Filling a gap between two strands of a Lactiplantibacillus surface protein

An open groove between two β-strands poses a double chemical problem. The backbone groups along its edges need hydrogen-bond partners, while the side chains lining it need neighbors of suitable size and polarity. The target here, a cell surface protein from Lactiplantibacillus mudanjiangensis (possibly a single domain of it), presents such a site to a 63-residue minibinder.

Target sequence: MKKHWGLMTLGVVALFAMPIAGQATSIVSGGNTNATVSIVDGDGDIELTTAPSIDFGSVKATAGSTTITATSVNDPITVTNSGKTSGWNVTVNGDGFKDGSGEIDLGATLHLDNGTPTPVDSTNISTAPTAPAKLAVDGSGTDVNAFTAQTKAGVGDWTDVFSTSNVTLDIPAGATPNDYSTNLTWTLTNAPA

Starting binder: QRRRELNGARRRYVTRIEDFAALYLLDDGEDPAAPEEARREAFERRREAQRAKRRYVYEEADQ

A model of the two together, with the target as the first chain:
């Protein structure tokens, strides 16, 4: 009879001993446990770190108006932001496509269409900034919005990428052979447009 | 810390990059290949110079 009662006793005791651990897991009071983190903004201001240099290359002058496509767009717009939630905007202006002396203004209009907002880190969870489908820069010096983050958007590092097919120049009729260039002034402000 | 107390984000500020776009319009009789290397080198030299220059300007937008 020793095996008989000993086995039953062990079986029952073992099961009830296990419920002590099981009770701890099945009836964990509180129902909620919280983990918290406080995230503060990083050091450093929001910065504009790159902007495009644009080469249209060499083209033959024509009697009529024409539209040409860039041969290279060098660098995206890059904005670095270590956690600032103010939003930001990037504007651009041009002083006009002029010859080397500045005496001749080509009267051209630069188009920077369909810029593609792209996070530097592909895991970035911040709301993306926006870029306009059409962006025109003439020689007037008027600031035009190129890249904008609303408040609480555009956190982290962001680029606006232009393909060459989206970067064009409208040249009026009567353009004369010369070397032309425009200065482009890119300005980031730490607020939405 | 001092940056947060001075908080550039509490003040409106700007950063600027000077850059450029360039085009060479050829004369009807001009050989585009002859000066092409020189034009490319000049473009890259200007681009490198502009990229070496960055300025950070605080402009007060708030009182």
């Amino acid at each position: 009879m020793k095996k008989h009662w000993g086995l039953m006793t062990l079986g029952v005791v073992a099961l009830f001993a296990m419920p002590i651990a099981g009770q701890a897991t099945s009836i964990v009071s509180g129902g909620n446990t919280n983990a918290t983190v406080s995230i503060v903004d990083g050091d450093g201001d929001i910065e504009l770190t790159t902007a495009p240099s644009i080469d249209f290359g060499s083209v033959k002058a024509t009697a009529g108006s024409t539209t040409i496509t860039a041969t290279s767009v060098n660098d995206p717009i890059t904005v670095t932001n270590s956690g600032k939630t103010s939003g930001w905007n990037v504007t651009v202006n041009g002083d006009g496509f002029k010859d080397g002396s500045g005496e001749i203004d080509l009267g051209a209009t630069l188009h920077l269409d369909n810029g593609t907002p792209t996070p530097v880190d592909s895991t970035n969870i911040s709301t993306a900034p926006t870029a306009p489908a059409k962006l025109a820069v003439d020689g007037s010096g008027t600031d035009v919005n190129a890249f904008t983050a609303q408040t609480k958007a555009g956190v982290g590092d962001w680029t606006d990428v232009f393909s060459t097919s989206n970067v064009t120049l409208d040249i009026p009729a009567g353009a004369t052979p010369n070397d032309y260039s425009t200065n482009l002034t890119w300005t980031l402000t730490n607020a939405p447009a | 810390q001092r940056r947060r107390e001075l908080n550039g984000a509490r003040r409106r500020y700007v950063t600027r990059i000077e850059d450029f776009a360039a085009l060479y319009l050829l004369d009807d009789g001009e050989d585009p290949a002859a000066p092409e290397e020189a034009r490319r080198e000049a473009f890259e030299r200007r681009r490198e110079a502009q990229r070496a220059k960055r300025r950070y300007v605080y402009e007060e937008a708030d009182q």

Binder residues 14 to 25 form a strand that pairs with the target's N178 to L188 on one side and its I54 to V59 on the other. The binder's second helix lies alongside. All structures and outcomes here reflect a computational model's judgment of the interface, and none was measured in a laboratory. Each design is compared with the template, meaning the best design so far.

1. E18->V + Y58->L leaves predicted affinity essentially unchanged. In the binder's main strand, E18 hydrogen-bonds to target T185 and rests against it, whereas valine touches target N183. In the second strand, leucine gives up the hydrogen bond from Y58 to target D45. Binder R12 also gains contact with target T189. The lost polar bonds appear dispensable, or else are offset by the new packing. The starting binder remains the template.

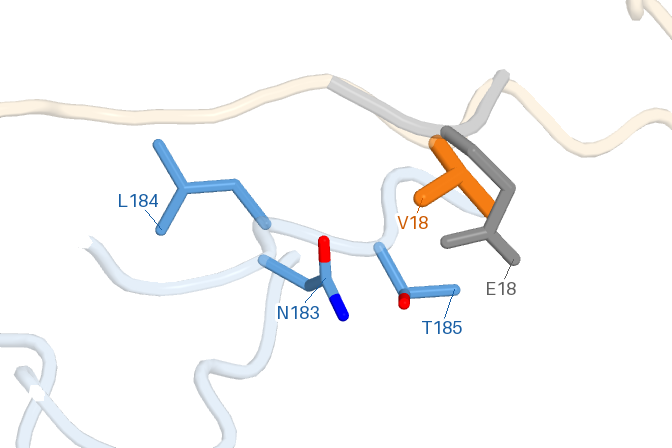
E18->V is shown with the old side chain in gray, the new one in orange, and target N183, L184 and T185 in blue. Each close-up shows one of several predicted models, with close polar atoms joined by dashes; the text goes by what most predictions agree on, which may be fewer bonds.

2. With A21->F + R46->A, predicted affinity decreases sharply. Binder A21 points its methyl group at target I54 and F97, and R46 reaches from the second helix to hydrogen-bond with target S181 and N183. The new design cannot be placed reliably on the target. A phenyl ring may overfill the groove, and alanine cannot make arginine's bonds, so either substitution could be responsible.

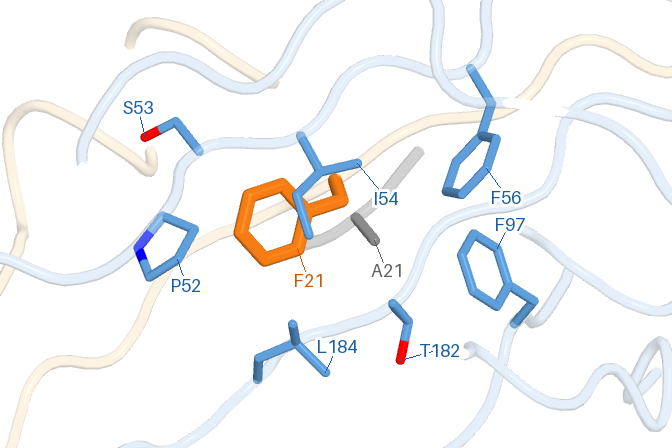
A21->F is shown among target residues including I54, F56, F97 and L184.

3. E18->D + A22->L brings a large decrease in predicted affinity. Binder E18 bonds to target T185 in the template, and the backbone of A22 pairs with target I54 and F56. No dependable bound structure emerges after the change. Because position 18 accepted valine in design 1, crowding by leucine is the likelier cause, although the shorter aspartate may contribute.

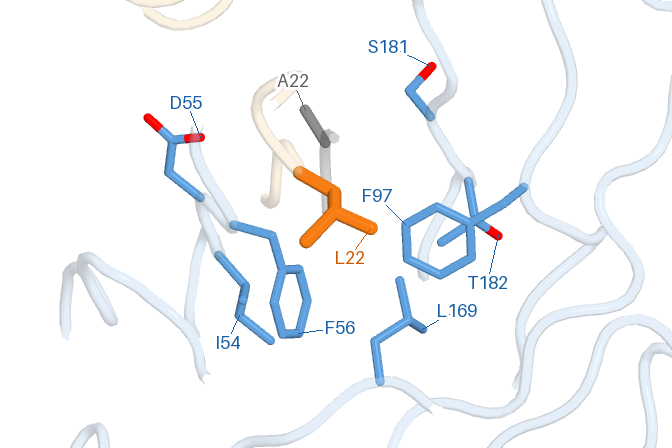
A22->L is laid onto the template's pose near target I54, D55 and F56.

4. For I17->R + F20->A, predicted affinity decreases steeply. Binder I17 nestles against target L48, T49, T50 and A51, while F20 pairs through its backbone with target I54. The altered binder's position is too uncertain to assign contacts. Putting a long, charged side chain where a nonpolar one is packed is probably costly, but its effect cannot be separated from the loss of the phenyl ring.

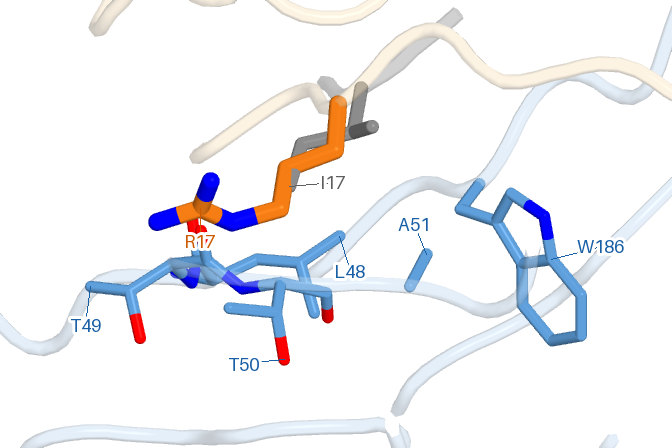
I17->R is superimposed on the template's pose beside target L48 to A51 and W186.

5. T15->I + I17->A greatly decreases predicted affinity. The template's T15 hydrogen-bonds to the backbone of target L48, which an isoleucine side chain cannot do, and alanine removes most of the bulk that I17 sets against the same stretch. The model finds no convincing complex. An unfilled space at position 17 is a plausible cause, as is the missing hydroxyl at 15.

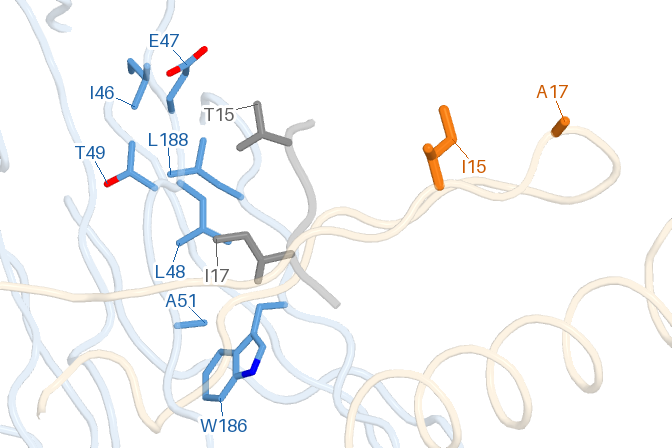
T15->I + I17->A is laid onto the template's pose near target E47, L48, W186 and L188.

6. With T15->I + L25->I, predicted affinity increases. Binder I15 exchanges threonine's hydrogen bond for packing against target E47 and stays paired with target L188. At the strand's far end, I25 keeps leucine's contacts with target A61, P177 and Y180, but trades V59 and A175 for L106 and T176. Binder L26 loses a backbone bond to target A61. Isoleucine is nonpolar and favors strands, which may help at either position. Its acceptance at 15 also points to I17->A as the trouble in design 5. This design becomes the template.

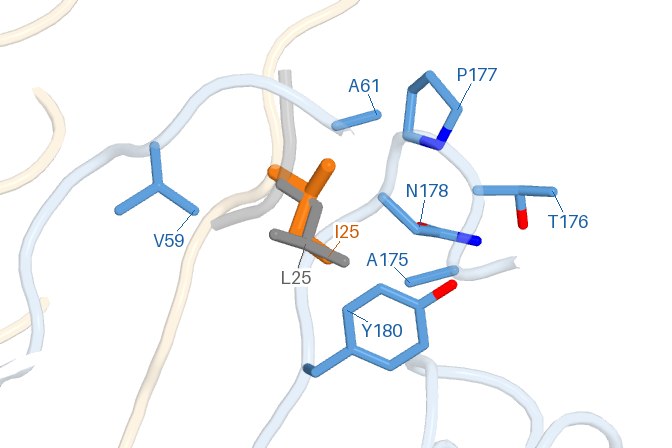
L25->I is shown with target V59, A61, A175 to N178, and Y180.

7. A21->L + A22->N produces a severe decrease in predicted affinity. The two binder alanines link both edges of the groove, A21 pairing with target T182 and A22 with target I54 and F56. Their replacements yield no trustworthy arrangement. Together with designs 2 and 3, this suggests that the middle of the strand has little spare room, though neither position is tested alone.

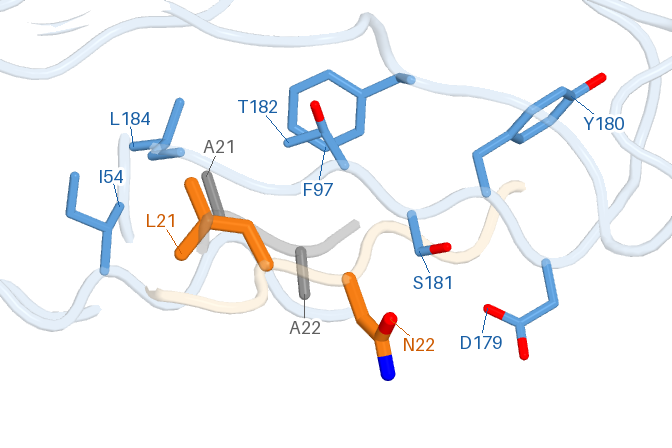
A21->L + A22->N appears beside target I54, F97 and D179 to T182.

8. D19->S increases predicted affinity. The binder's aspartate touches target P52 and S53 and hydrogen-bonds to S53. Serine stays against S53 and keeps the backbone pairing with target L184, but now bonds to target W186 and the backbone of P52. Binder F20 also settles against S53. A small hydroxyl that can both donate and accept hydrogen bonds probably suits this spot better than a carboxylate, which is costly to remove from water. The substitution joins the template.

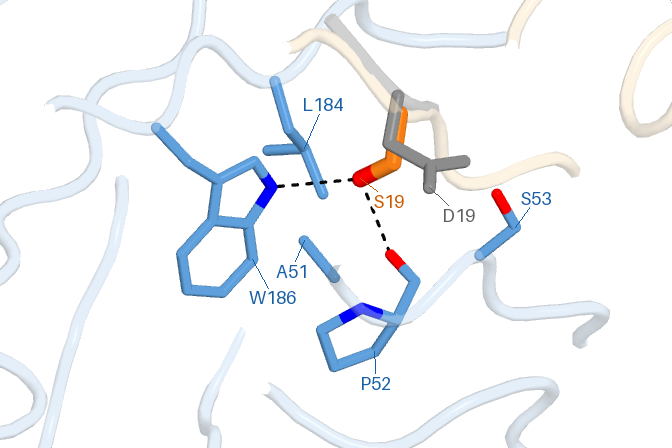
D19->S is shown near target P52, S53, L184 and W186.

9. With E5->W + A21->I, predicted affinity decreases. E5, in the binder's first helix, has no lasting target contact, and tryptophan only grazes target I39, D41 and K84. Binder I21 retains alanine's contacts and adds packing with target F56, L110, T182 and L184, while the backbone of F20 gains a bond to target S53. More contact need not mean a better fit. Isoleucine may strain the groove, in keeping with the other large residues tried here, but tryptophan could share the blame.

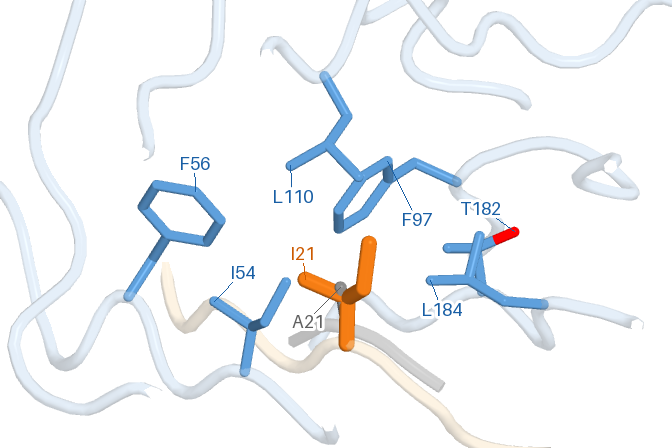
A21->I is shown among target I54, F56, F97, L110, T182 and L184.

10. R12->N + S19->Y leads to a decrease in predicted affinity. In the loop before the binder's strand, R12 lies against target A191, whereas asparagine just brushes target N190. Tyrosine at 19 touches target A51 and P52 but forfeits serine's bonds to P52 and W186, and binder F20 loses its packing with target S53. The ring likely carries its hydroxyl too far out to replace serine's, although the loop substitution may also matter.

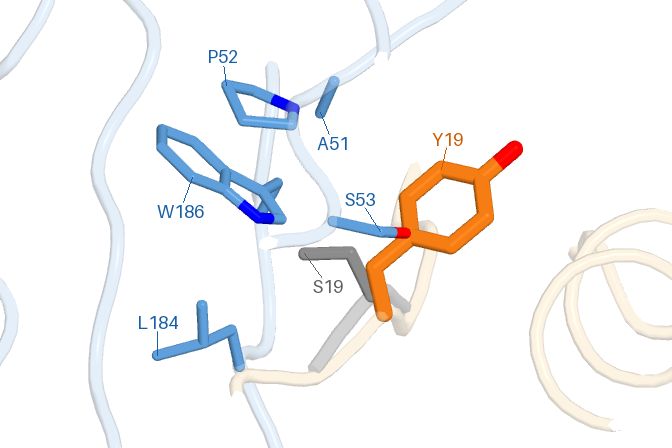
S19->Y appears with target A51, P52, S53, L184 and W186.

11. R4->E makes no appreciable difference to predicted affinity. Neither residue at this position in the binder's first helix holds a steady contact with the target, which probably explains why reversing the charge is tolerated. Design 8 remains the template.

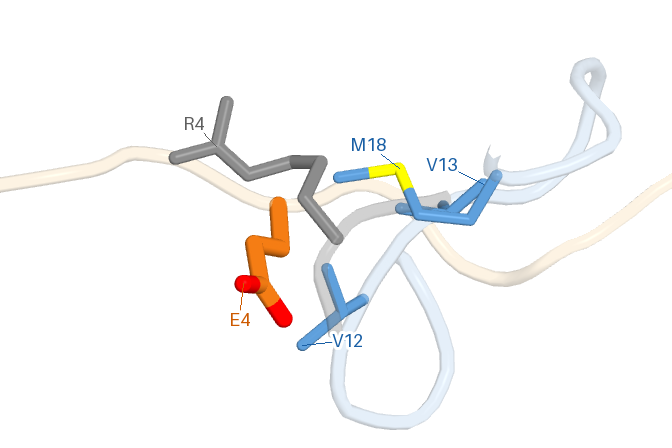
R4->E is shown with target V12, V13 and M18, the old binder laid onto the new pose.

12. For P35->V + E37->R, predicted affinity increases. Both positions lie in the binder's second helix, and neither engages the target consistently before or after. Farther along that helix, binder F43 gains contact with target N74. The substitutions may adjust how the helix forms or sits, but their own contacts do not explain the gain. Both are carried into the template.

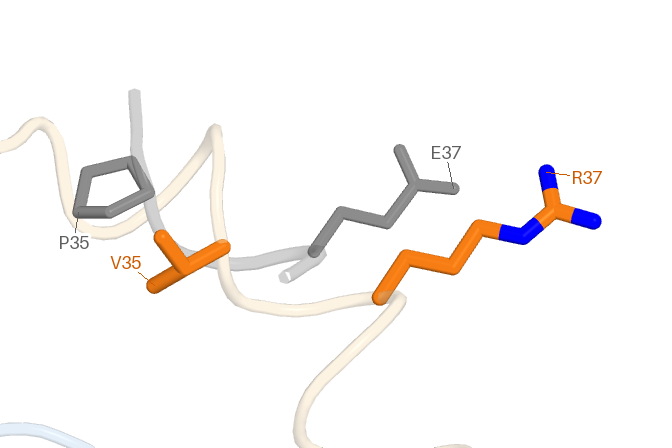
P35->V + E37->R is shown with no target residue close enough to draw.

13. I17->N causes predicted affinity to decrease sharply. The binder's isoleucine fits against target L48, T50 and A51 and pairs with target W186. Asparagine instead bonds to the backbone of target A51 and P52, its own backbone pairs with target L184, and the binder shifts. Binder Y56 gains contacts with target T49, but binder I15 loses its packing with target L188 and binder R16 its bond to target T187. This lone substitution suggests that nonpolar bulk at 17 holds the strand in register.

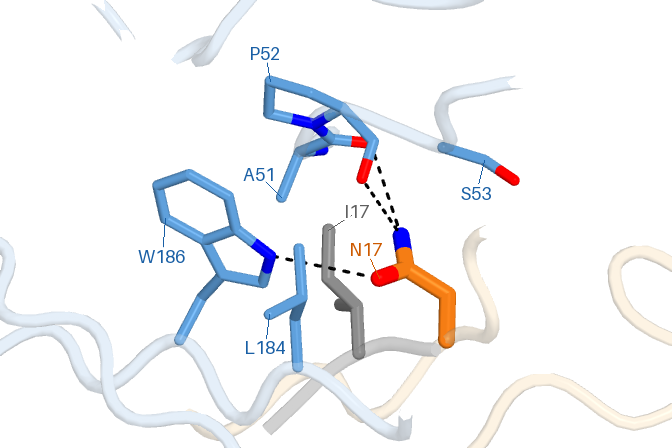
I17->N is shown near target A51, P52, L184 and W186, the old binder laid onto the new pose.

14. With N7->A, predicted affinity holds about level. This position in the binder's first helix makes no persistent target contact as either residue, so the interface has little to gain or lose. The template keeps its asparagine.

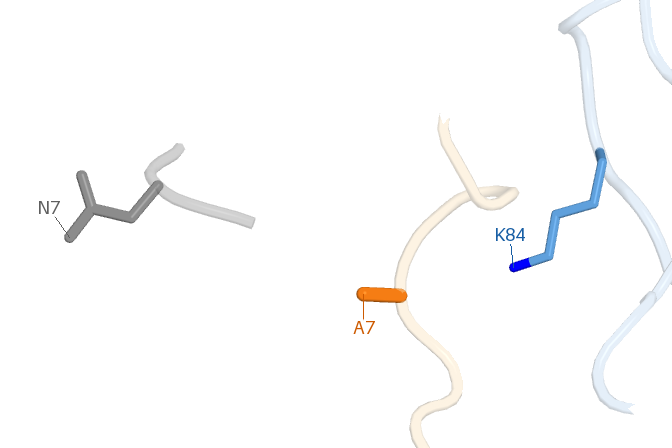
N7->A is shown with target K84, the old binder superimposed on the new pose.

15. I17->N + R40->L gives a large decrease in predicted affinity. The template's I17 contacts target L48, T50 and A51, while R40 in the second helix has no regular target partner. No bound arrangement is predicted with confidence. Design 13 shows that I17->N alone suffices for a loss of this kind, and leucine at 40 does not rescue it.

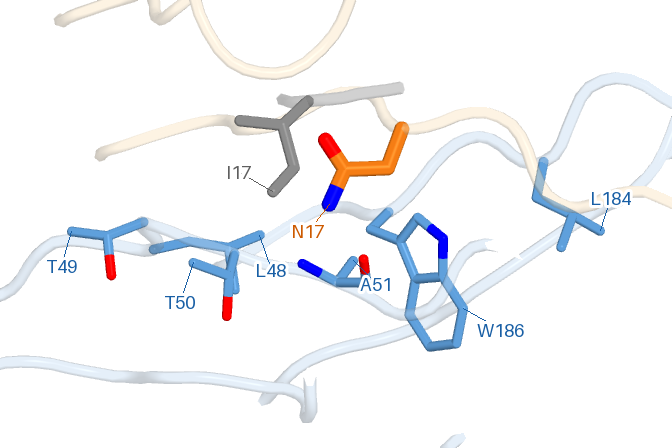
I17->N is laid onto the template's pose beside target L48 to A51, L184 and W186.

The best design overall is design 12, which carries T15->I + D19->S + L25->I + P35->V + E37->R. Its predicted affinity is far above that of the starting binder, and its interface is modelled with confidence.

Final binder: QRRRELNGARRRYVIRIESFAALYILDDGEDPAAVERARREAFERRREAQRAKRRYVYEEADQ

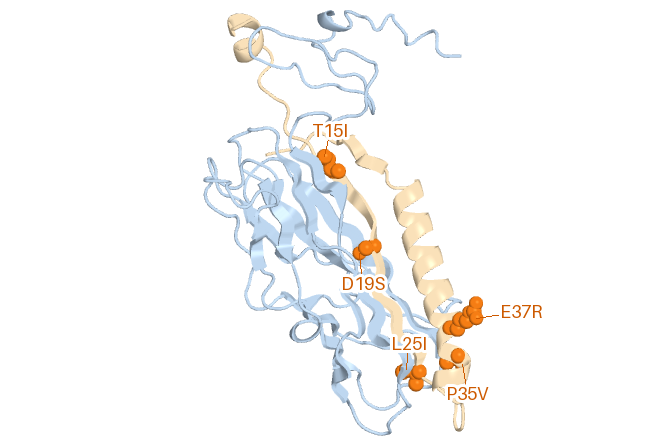
The whole final complex is shown with the target in pale blue, the binder in pale orange, and side chains that differ from the start as orange spheres.

The predictions favor a binder strand that pairs with both edges of the groove and matches its alternating, inward-facing side chains to the space available. Position 17 calls for nonpolar bulk, as in isoleucine, and position 19 for a small hydroxyl that reaches target P52 and W186. Alanine appears best at 21 and its neighbor 22, although larger residues were tried only in pairs of substitutions. Binder L23, never varied, lies against target F56, V59, I68 and L169, and isoleucines at 15 and 25 are favored together. The second helix supports the strand, with F43 against target S53 to D55, R46 bonded to target S181 and N183, and R39 and R47 forming salt bridges with target D55 and D75. The predictions argue against polar, charged or very small residues at 17, a carboxylate or a large ring at 19, and added bulk at 21 or 22, even when it creates new contacts.